Designing a minibinder against a Phytohabitans nitroreductase

An arginine on a loop near the N terminus marks this site on the target, a nitroreductase from Phytohabitans. Beside it lie a largely hydrophobic helix and an exposed stretch of strands. All structures and binding outcomes here come from computation, not measurement.

Target sequence: MASGDGSGRHTALVDRLVLTALRTPVLNAVLDHGLCQLRYRGRRTGRPVALPVQYARHGADVVVYVGAAAGKSWWRNFATPYPVEVEVRGERYTGIGRLVRAGTPDRARISDIYRGQHPRARFVDTDPFVHIALRPERGRQA

Starting binder, 64 residues: SELEDAYRSLASRISDEEDRRDFEYLYRRLESAYDERYKDASKERREKVARAYIFILEAFLNSI

Backbone model:
Amino acid sequence: MASGDGSGRHTALVDRLVLTALRTPVLNAVLDHGLCQLRYRGRRTGRPVALPVQYARHGADVVVYVGAAAGKSWWRNFATPYPVEVEVRGERYTGIGRLVRAGTPDRARISDIYRGQHPRARFVDTDPFVHIALRPERGRQA
Amino acid sequence: SELEDAYRSLASRISDEEDRRDFEYLYRRLESAYDERYKDASKERREKVARAYIFILEAFLNSI
């Protein structure tokens, strides 16, 4: 049986999102529990995009898994490095997003960051991650 | 409702039956919480909650 536990292949994500909703009924609080909004300008359309996603973070690395990528278009925006903002906890962080496909030298590191926050996540080799390298947030030297 | 309308629109984009069942389960849990916990809330508060729950539905869709 392909789905032998009586639940779908995204049961862990569903459970997390339900808990998020029960704990945090307003948008800013939702952005606090493994969800963020990606904001960027679509390369082809020129239009602003605000895209809710599940993410993981380690230091300046923000990682998004693109499940069922063949049926989606948004990740193609990052086929070459591209500016993106990550909105979390009411703050916007500027970064550069890029694709991390199977065979990319640091894909193992990137997938480990995601699994560290989402330990039951399952990955398909043909699905990329989007890795966002956040720009350092620094105050000026006094 | 805004939440139900968004769910129906988003669900139409899911072709895989197993994924659609996961999405429906997620929606039913959100709908139940919305109806039970916020039935007496102001229109403004209900709208904010609905938008937060729609955000959760969209995050699921963009991530699976």
């Amino acid at each position: 049986m392909a789905s032998g536990d009586g639940s779908g292949r995204h049961t862990a994500l569903v459970d997390r999102l339900v808990l998020t909703a029960l704990r945090t009924p307003v948008l800013n609080a939702v952005l606090d529990h493994g969800l963020c909004q990606l904001r960027y300008r679509g390369r082809r359309t020129g239009r602003p995009v605000a895209l809710p996603v599940q993410y993981a973070r380690h230091g300046a690395d923000v990682v998004v898994y693109v499940g069922a990528a063949a049926g989606k278009s948004w990740w193609r925006n990052f086929a070459t490095p591209y500016p993106v903002e990550v909105e979390v906890r009411g703050e916007r962080y500027t970064g550069i997003g890029r694709l991390v496909r199977a065979g990319t030298p640091d894909r193992a590191r990137i997938s480990d960051i995601y699994r560290g926050q989402h330990p039951r996540a399952r990955f398909v080799d043909t699905d990329p991650f989007v890795h966002i390298a956040l720009r350092p947030e620094r105050g000026r030297q006094a | 409702s805004e939440l139900e309308d968004a769910y129906r629109s988003l669900a139409s984009r899911i072709s895989d039956e197993e994924d659609r069942r996961d999405f429906e389960y997620l929606y039913r849990r959100l709908e139940s919480a919305y109806d039970e916990r916020y039935k007496d809330a102001s229109k403004e508060r209900r709208e904010k909650v609905a938008r937060a729950y729609i955000f959760i539905l969209e995050a699921f869709l963009n991530s699976i």

That arginine, target Arg9, forms salt bridges with the binder's Asp16, Glu18 and Asp19. The binder's second helix follows the target helix, while its third reaches the strands around target Pro52. Each mutant is made from and compared with the best design so far, called the working design. Residues belong to the binder unless assigned to the target.

Mutant 1 has glutamate in place of Ser9, lysine in place of Asp19 and valine in place of Ala59. Ser9 has no lasting target contact, Asp19 bonds to target Arg9 and His10, and Ala59 rests against target Leu35, Pro52 and Val53. With these changes, predicted affinity falls sharply. No reliable complex emerges. Lysine may repel target Arg9, but the three effects cannot be separated.

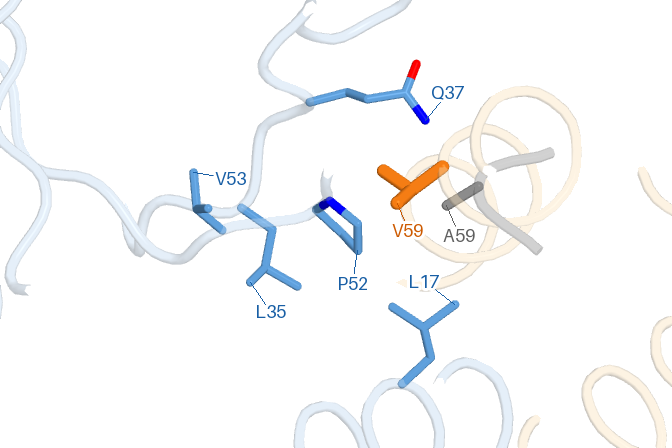
Valine (orange) in place of Ala59 (gray), with target residues including Leu35, Pro52 and Val53 in blue. Here and below, any dashes link polar atoms that lie close in one sampled model; the text follows the consensus of the predictions, so the two can differ.

Mutant 2 has phenylalanine in place of Glu58, which lies against target Pro52. Modelled binding weakens. The ring still meets that proline, but neighbouring residues lose target Val26, Val30 and Leu31, suggesting that its bulk unsettles the third helix.

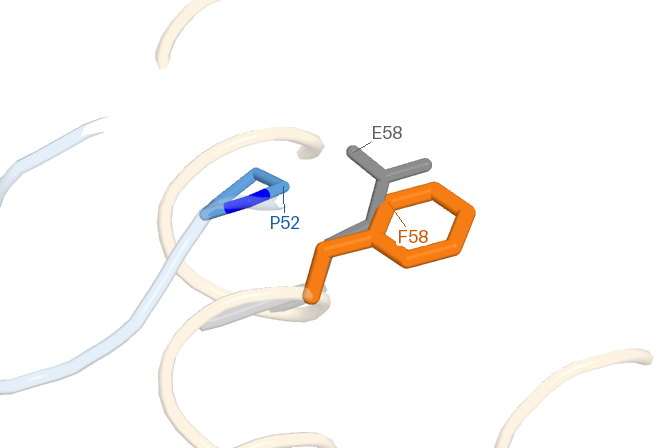
Phenylalanine in place of Glu58, beside target Pro52.

Mutant 3 has valine in place of Phe60, whose ring touches target His10, Leu13, Val14 and Leu17. The affinity prediction points down. Valine only grazes target Leu17, and Asp19 loses its hydrogen bond to target His10. The short side chain probably leaves this hydrophobic patch underfilled.

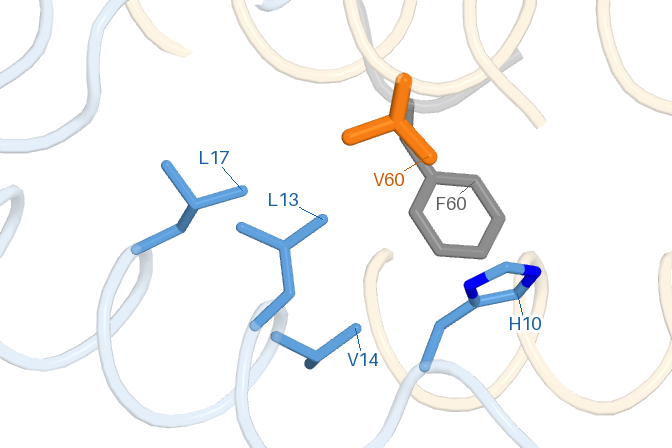
Valine in place of Phe60, with target His10, Leu13, Val14 and Leu17.

Mutant 4 has valine in place of Ala59, alanine in place of Ser63 and valine in place of Ile64. Ala59 faces the strands, Ser63 hydrogen-bonds to the backbone of target Gln54 and Gly67, and Ile64 contacts target His10 and Lys72. Frankly, the prediction looks like a long step backward. The binder finds no convincing placement. Losing the serine hydroxyl may matter, though no change is tested alone.

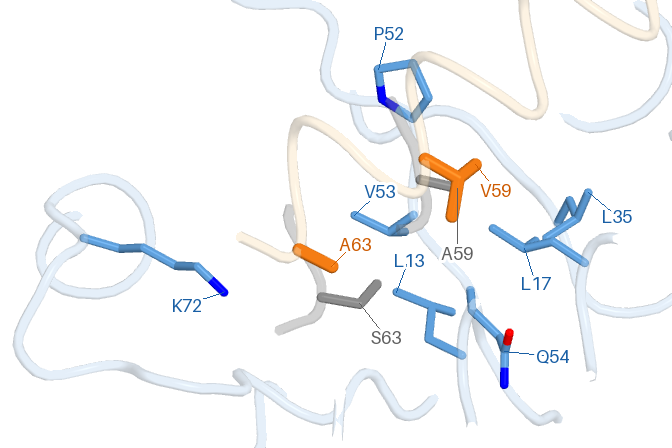
Valine in place of Ala59 and alanine in place of Ser63, near target Pro52, Val53 and Gln54.

Mutant 5 has alanine in place of Ile64, which touches target His10 and bonds through its backbone to target Lys72. Given this change, affinity is expected to increase, and the mutant becomes the working design. Alanine keeps both interactions, so the contacts do not explain the gain.

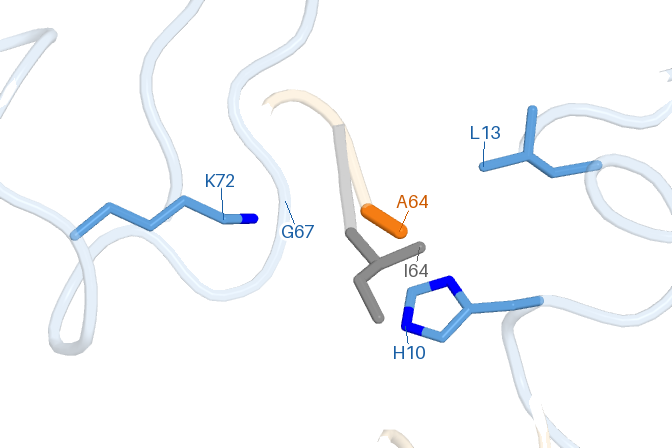
Alanine in place of Ile64, near target His10 and Lys72.

Mutant 6 has isoleucine in place of Ala33, which only brushes target Leu22. With isoleucine, predicted binding holds about steady, so alanine stays. The larger side chain does settle against that leucine, but the added contact apparently brings little in this setting.

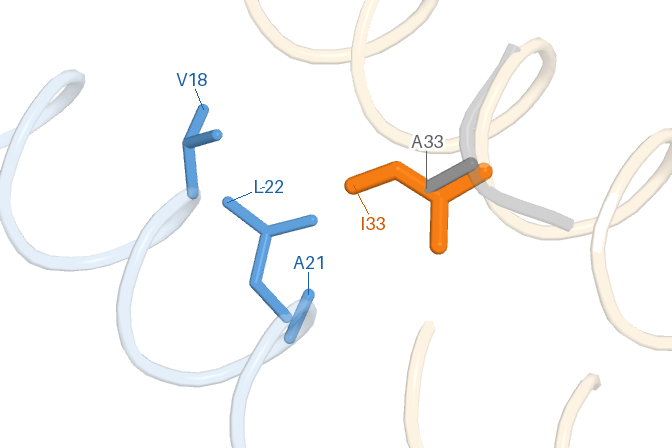
Isoleucine in place of Ala33, with target Val18, Ala21 and Leu22.

Mutant 7 has methionine in place of Phe55, which nestles among target Leu27, Val30, Leu31, Leu35, Cys36, Gln37 and Pro52. Computed affinity registers a steep drop. Methionine retains only target Gln37. On its own, a slim, flexible chain seems unable to replace the broad ring.

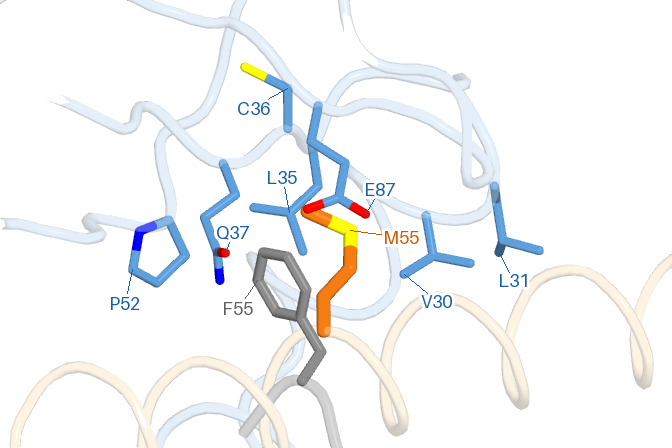
Methionine in place of Phe55, near target Leu31, Leu35 and Gln37.

Mutant 8 has serine in place of Asp22, which sits against target His10 in the working design. This looks like a major setback for predicted binding. Serine scarcely reaches target His10 and Val14, and Asp16, Glu18 and Asp19 all lose their salt bridges to target Arg9. Asp22 probably helps hold the target loop where those acids can meet it.

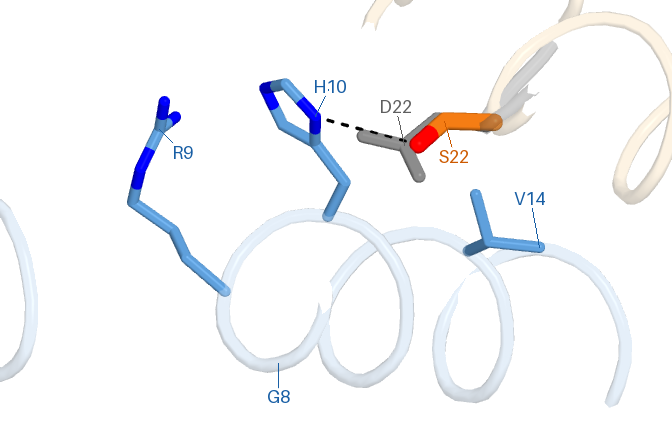
Serine in place of Asp22, with target Gly8, Arg9, His10 and Val14.

Mutant 9 has leucine in place of Phe55, the ring spanning the patch between target Leu27 and Pro52. In this case, affinity is predicted to decrease. Leucine contacts just target Val30, and Tyr38 leaves target Pro25. Hydrophobicity alone appears insufficient without the shape to cover this surface.

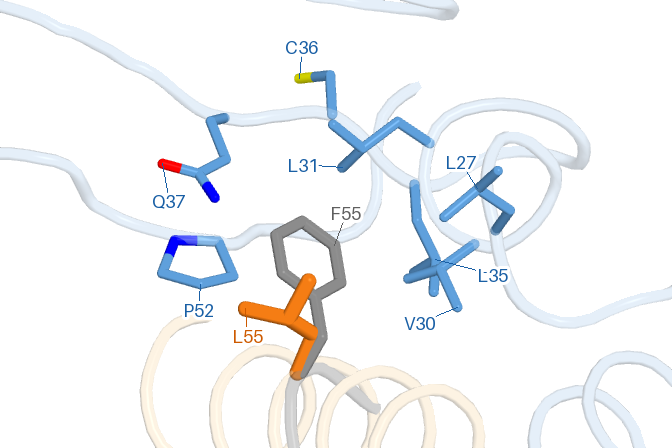
Leucine in place of Phe55, near target Leu27, Val30 and Pro52.

Mutant 10 has serine in place of Ala52, methionine in place of Phe55 and valine in place of Ala59. Ala52 touches target Val26, Phe55 covers its broad patch, and Ala59 meets target Leu35, Pro52 and Val53. With all three, modelled binding improves, and they enter the working design. Ser52 hydrogen-bonds to the backbone of target Pro25 and Leu27, Met55 touches target Leu27, Leu31 and Pro52, and Val59 adds target Leu17 and Gln54, although Phe60 loses target Leu13 and Leu17. Methionine fares badly alone, so the new hydrogen bonds and valine's extra bulk may compensate for the missing ring. No single change can take the credit.

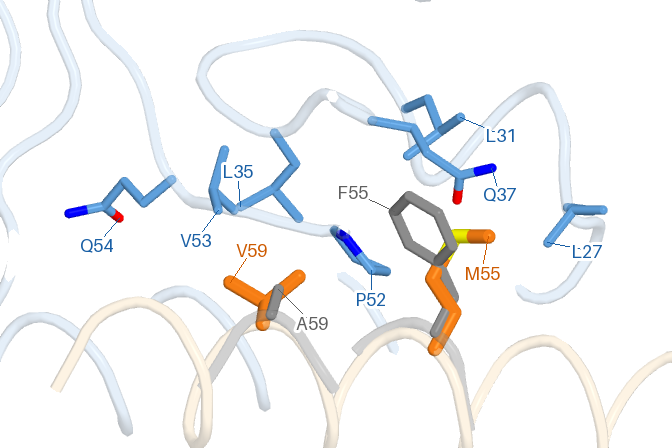
Methionine in place of Phe55 and valine in place of Ala59, near target Leu27, Leu35 and Pro52.

Mutant 11 again has isoleucine in place of Ala33, which still lies at the edge of contact with target Leu22. The affinity prediction points up, and the change is kept. Ile33 leans on that leucine as before, but now Ser52 and Ile56 gain packing against target Leu27, while Met55 loses target Leu31. The different outcome suggests that the benefit depends on the altered third helix.

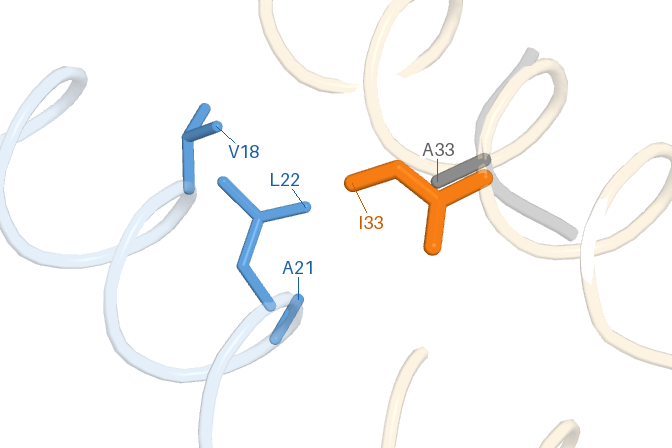
Isoleucine in place of Ala33, beside target Val18, Ala21 and Leu22.

Mutant 12 has alanine in place of Asp19, which makes a salt bridge to target Arg9 and a hydrogen bond to target His10. Honestly, the prediction looks far worse. No dependable binding arrangement remains. Alanine can make neither interaction, which suggests that this carboxylate anchors the interface.

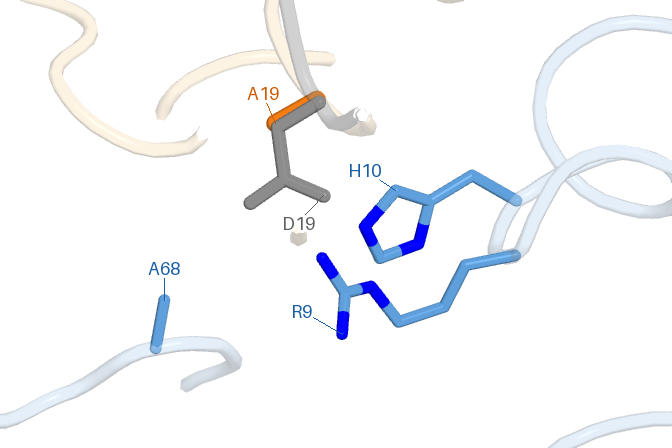
Alanine in place of Asp19, overlaid on the earlier design's pose, with target Arg9 and His10.

Mutant 13 has leucine in place of Ile56, which presses against target Leu17, Ala21 and Leu27. After this swap, affinity is expected to fall steeply. Leucine keeps those partners, but the binder shifts, and Ser52 loses its hydrogen bond to target Leu27. The two isomers branch at different carbons, probably enough to disturb a snug fit.

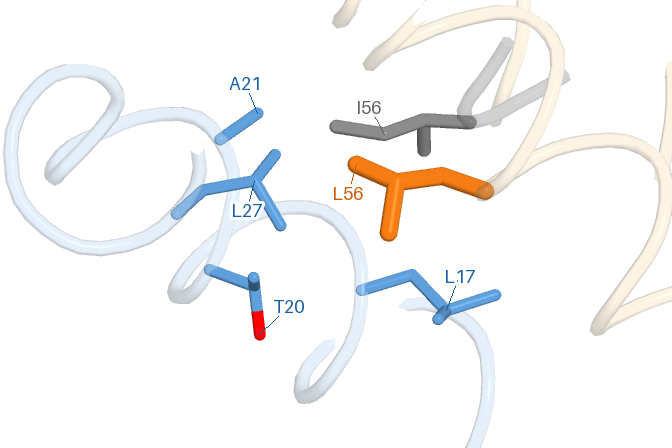
Leucine in place of Ile56, with target Leu17, Thr20, Ala21 and Leu27.

Mutant 14 has glycine in place of Leu26, alanine in place of Glu58 and tyrosine in place of Val59. Leu26 covers target Val14 and Leu17, Glu58 meets target Pro52, and Val59 sits between target Leu17 and the strands. With this trio, computed binding weakens greatly. The complex cannot be modelled reliably. Glycine removes packing and destabilizes helices, while tyrosine may overcrowd its space, but neither cause is isolated.

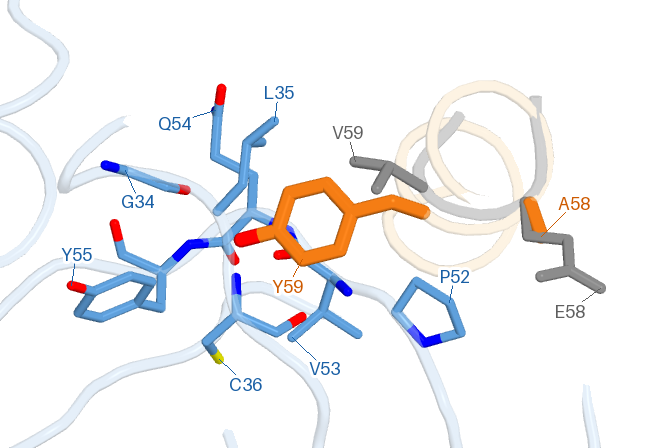
Tyrosine in place of Val59 and alanine in place of Glu58, overlaid on the earlier design's pose, near target Leu35 and Pro52.

Mutant 15 has asparagine in place of Arg37, which lies along target Leu22 and hydrogen-bonds to its backbone. Predicted affinity comes out much lower. The binder's position becomes uncertain. Asparagine can donate hydrogen bonds too, but is probably too short to make this one.

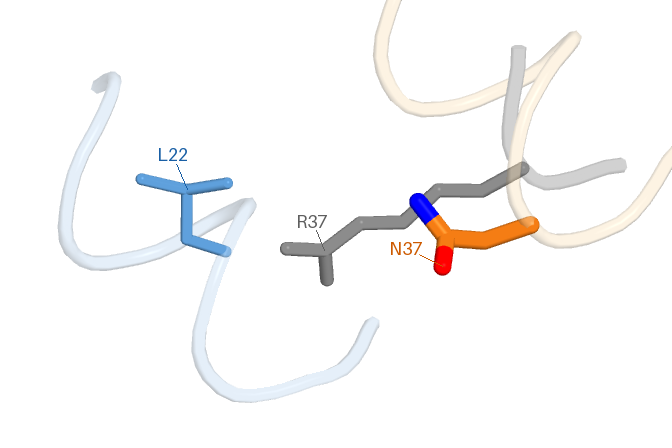
Asparagine in place of Arg37, with target Leu22.

Mutant 16 has tryptophan in place of Asp16, glutamate in place of Ile56 and valine in place of Asn62. Asp16 pairs with target Arg9, Ile56 meets target Leu17, Ala21 and Leu27, and Asn62 touches target Leu51 and hydrogen-bonds to target Pro52 and Trp74. The combination looks like a severe loss in modelled binding. No trustworthy complex results. Burying a charge at position 56 could be responsible, as could the loss of polar partners at the other two.

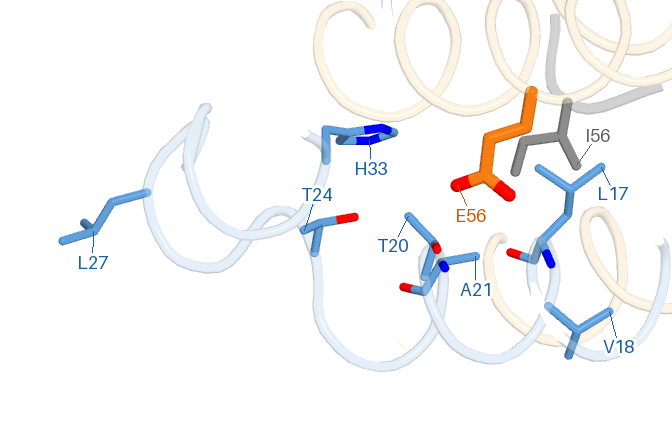
Glutamate in place of Ile56, near target Leu17, Ala21 and Leu27.

Mutant 17 has histidine in place of Ala64, which contacts target His10 and bonds through its backbone to target Lys72. With histidine here, affinity is predicted to drop sharply. The new residue only skims its surroundings, including target Leu13 and Lys72, and Asp16 and Glu18 lose contacts with target Arg9. Since alanine also outperforms isoleucine, bulk at this terminus probably fits poorly.

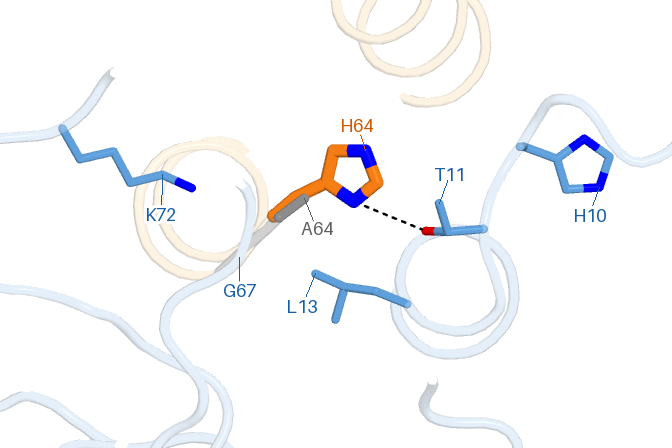
Histidine in place of Ala64, near target His10, Leu13 and Lys72.

The best design overall is mutant 11, predicted to bind far better than the start. It carries isoleucine in place of Ala33, serine in place of Ala52, methionine in place of Phe55, valine in place of Ala59 and alanine in place of Ile64.

Final sequence: SELEDAYRSLASRISDEEDRRDFEYLYRRLESIYDERYKDASKERREKVARSYIMILEVFLNSA

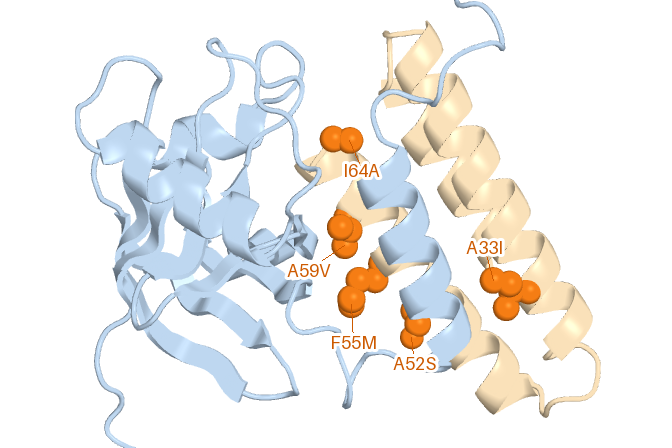
The final complex, with the target pale blue, the binder pale orange and side chains that differ from the start as orange spheres.

For this target, the predictions favor an acidic cluster facing target Arg9 and His10, especially Asp19 and Asp22. Along the target helix they favor a large hydrophobic residue at binder position 60, isoleucine's branching at 56 and arginine's long reach at 37. Across the loop and strands from target Leu27 to Gln54, they favor Ser52, Met55 and Val59 as a set, with Ile33 helping once that set is present. Without those partners, position 55 does better as phenylalanine. Position 64 is best kept small, and Asn62 and Ser63 supply hydrogen bonds to the strand backbone, though neither is tested alone. The predictions argue against removing the loop-facing acids, shortening Arg37 or Phe60, reshaping Ile56, and adding bulky rings at 58 or 64.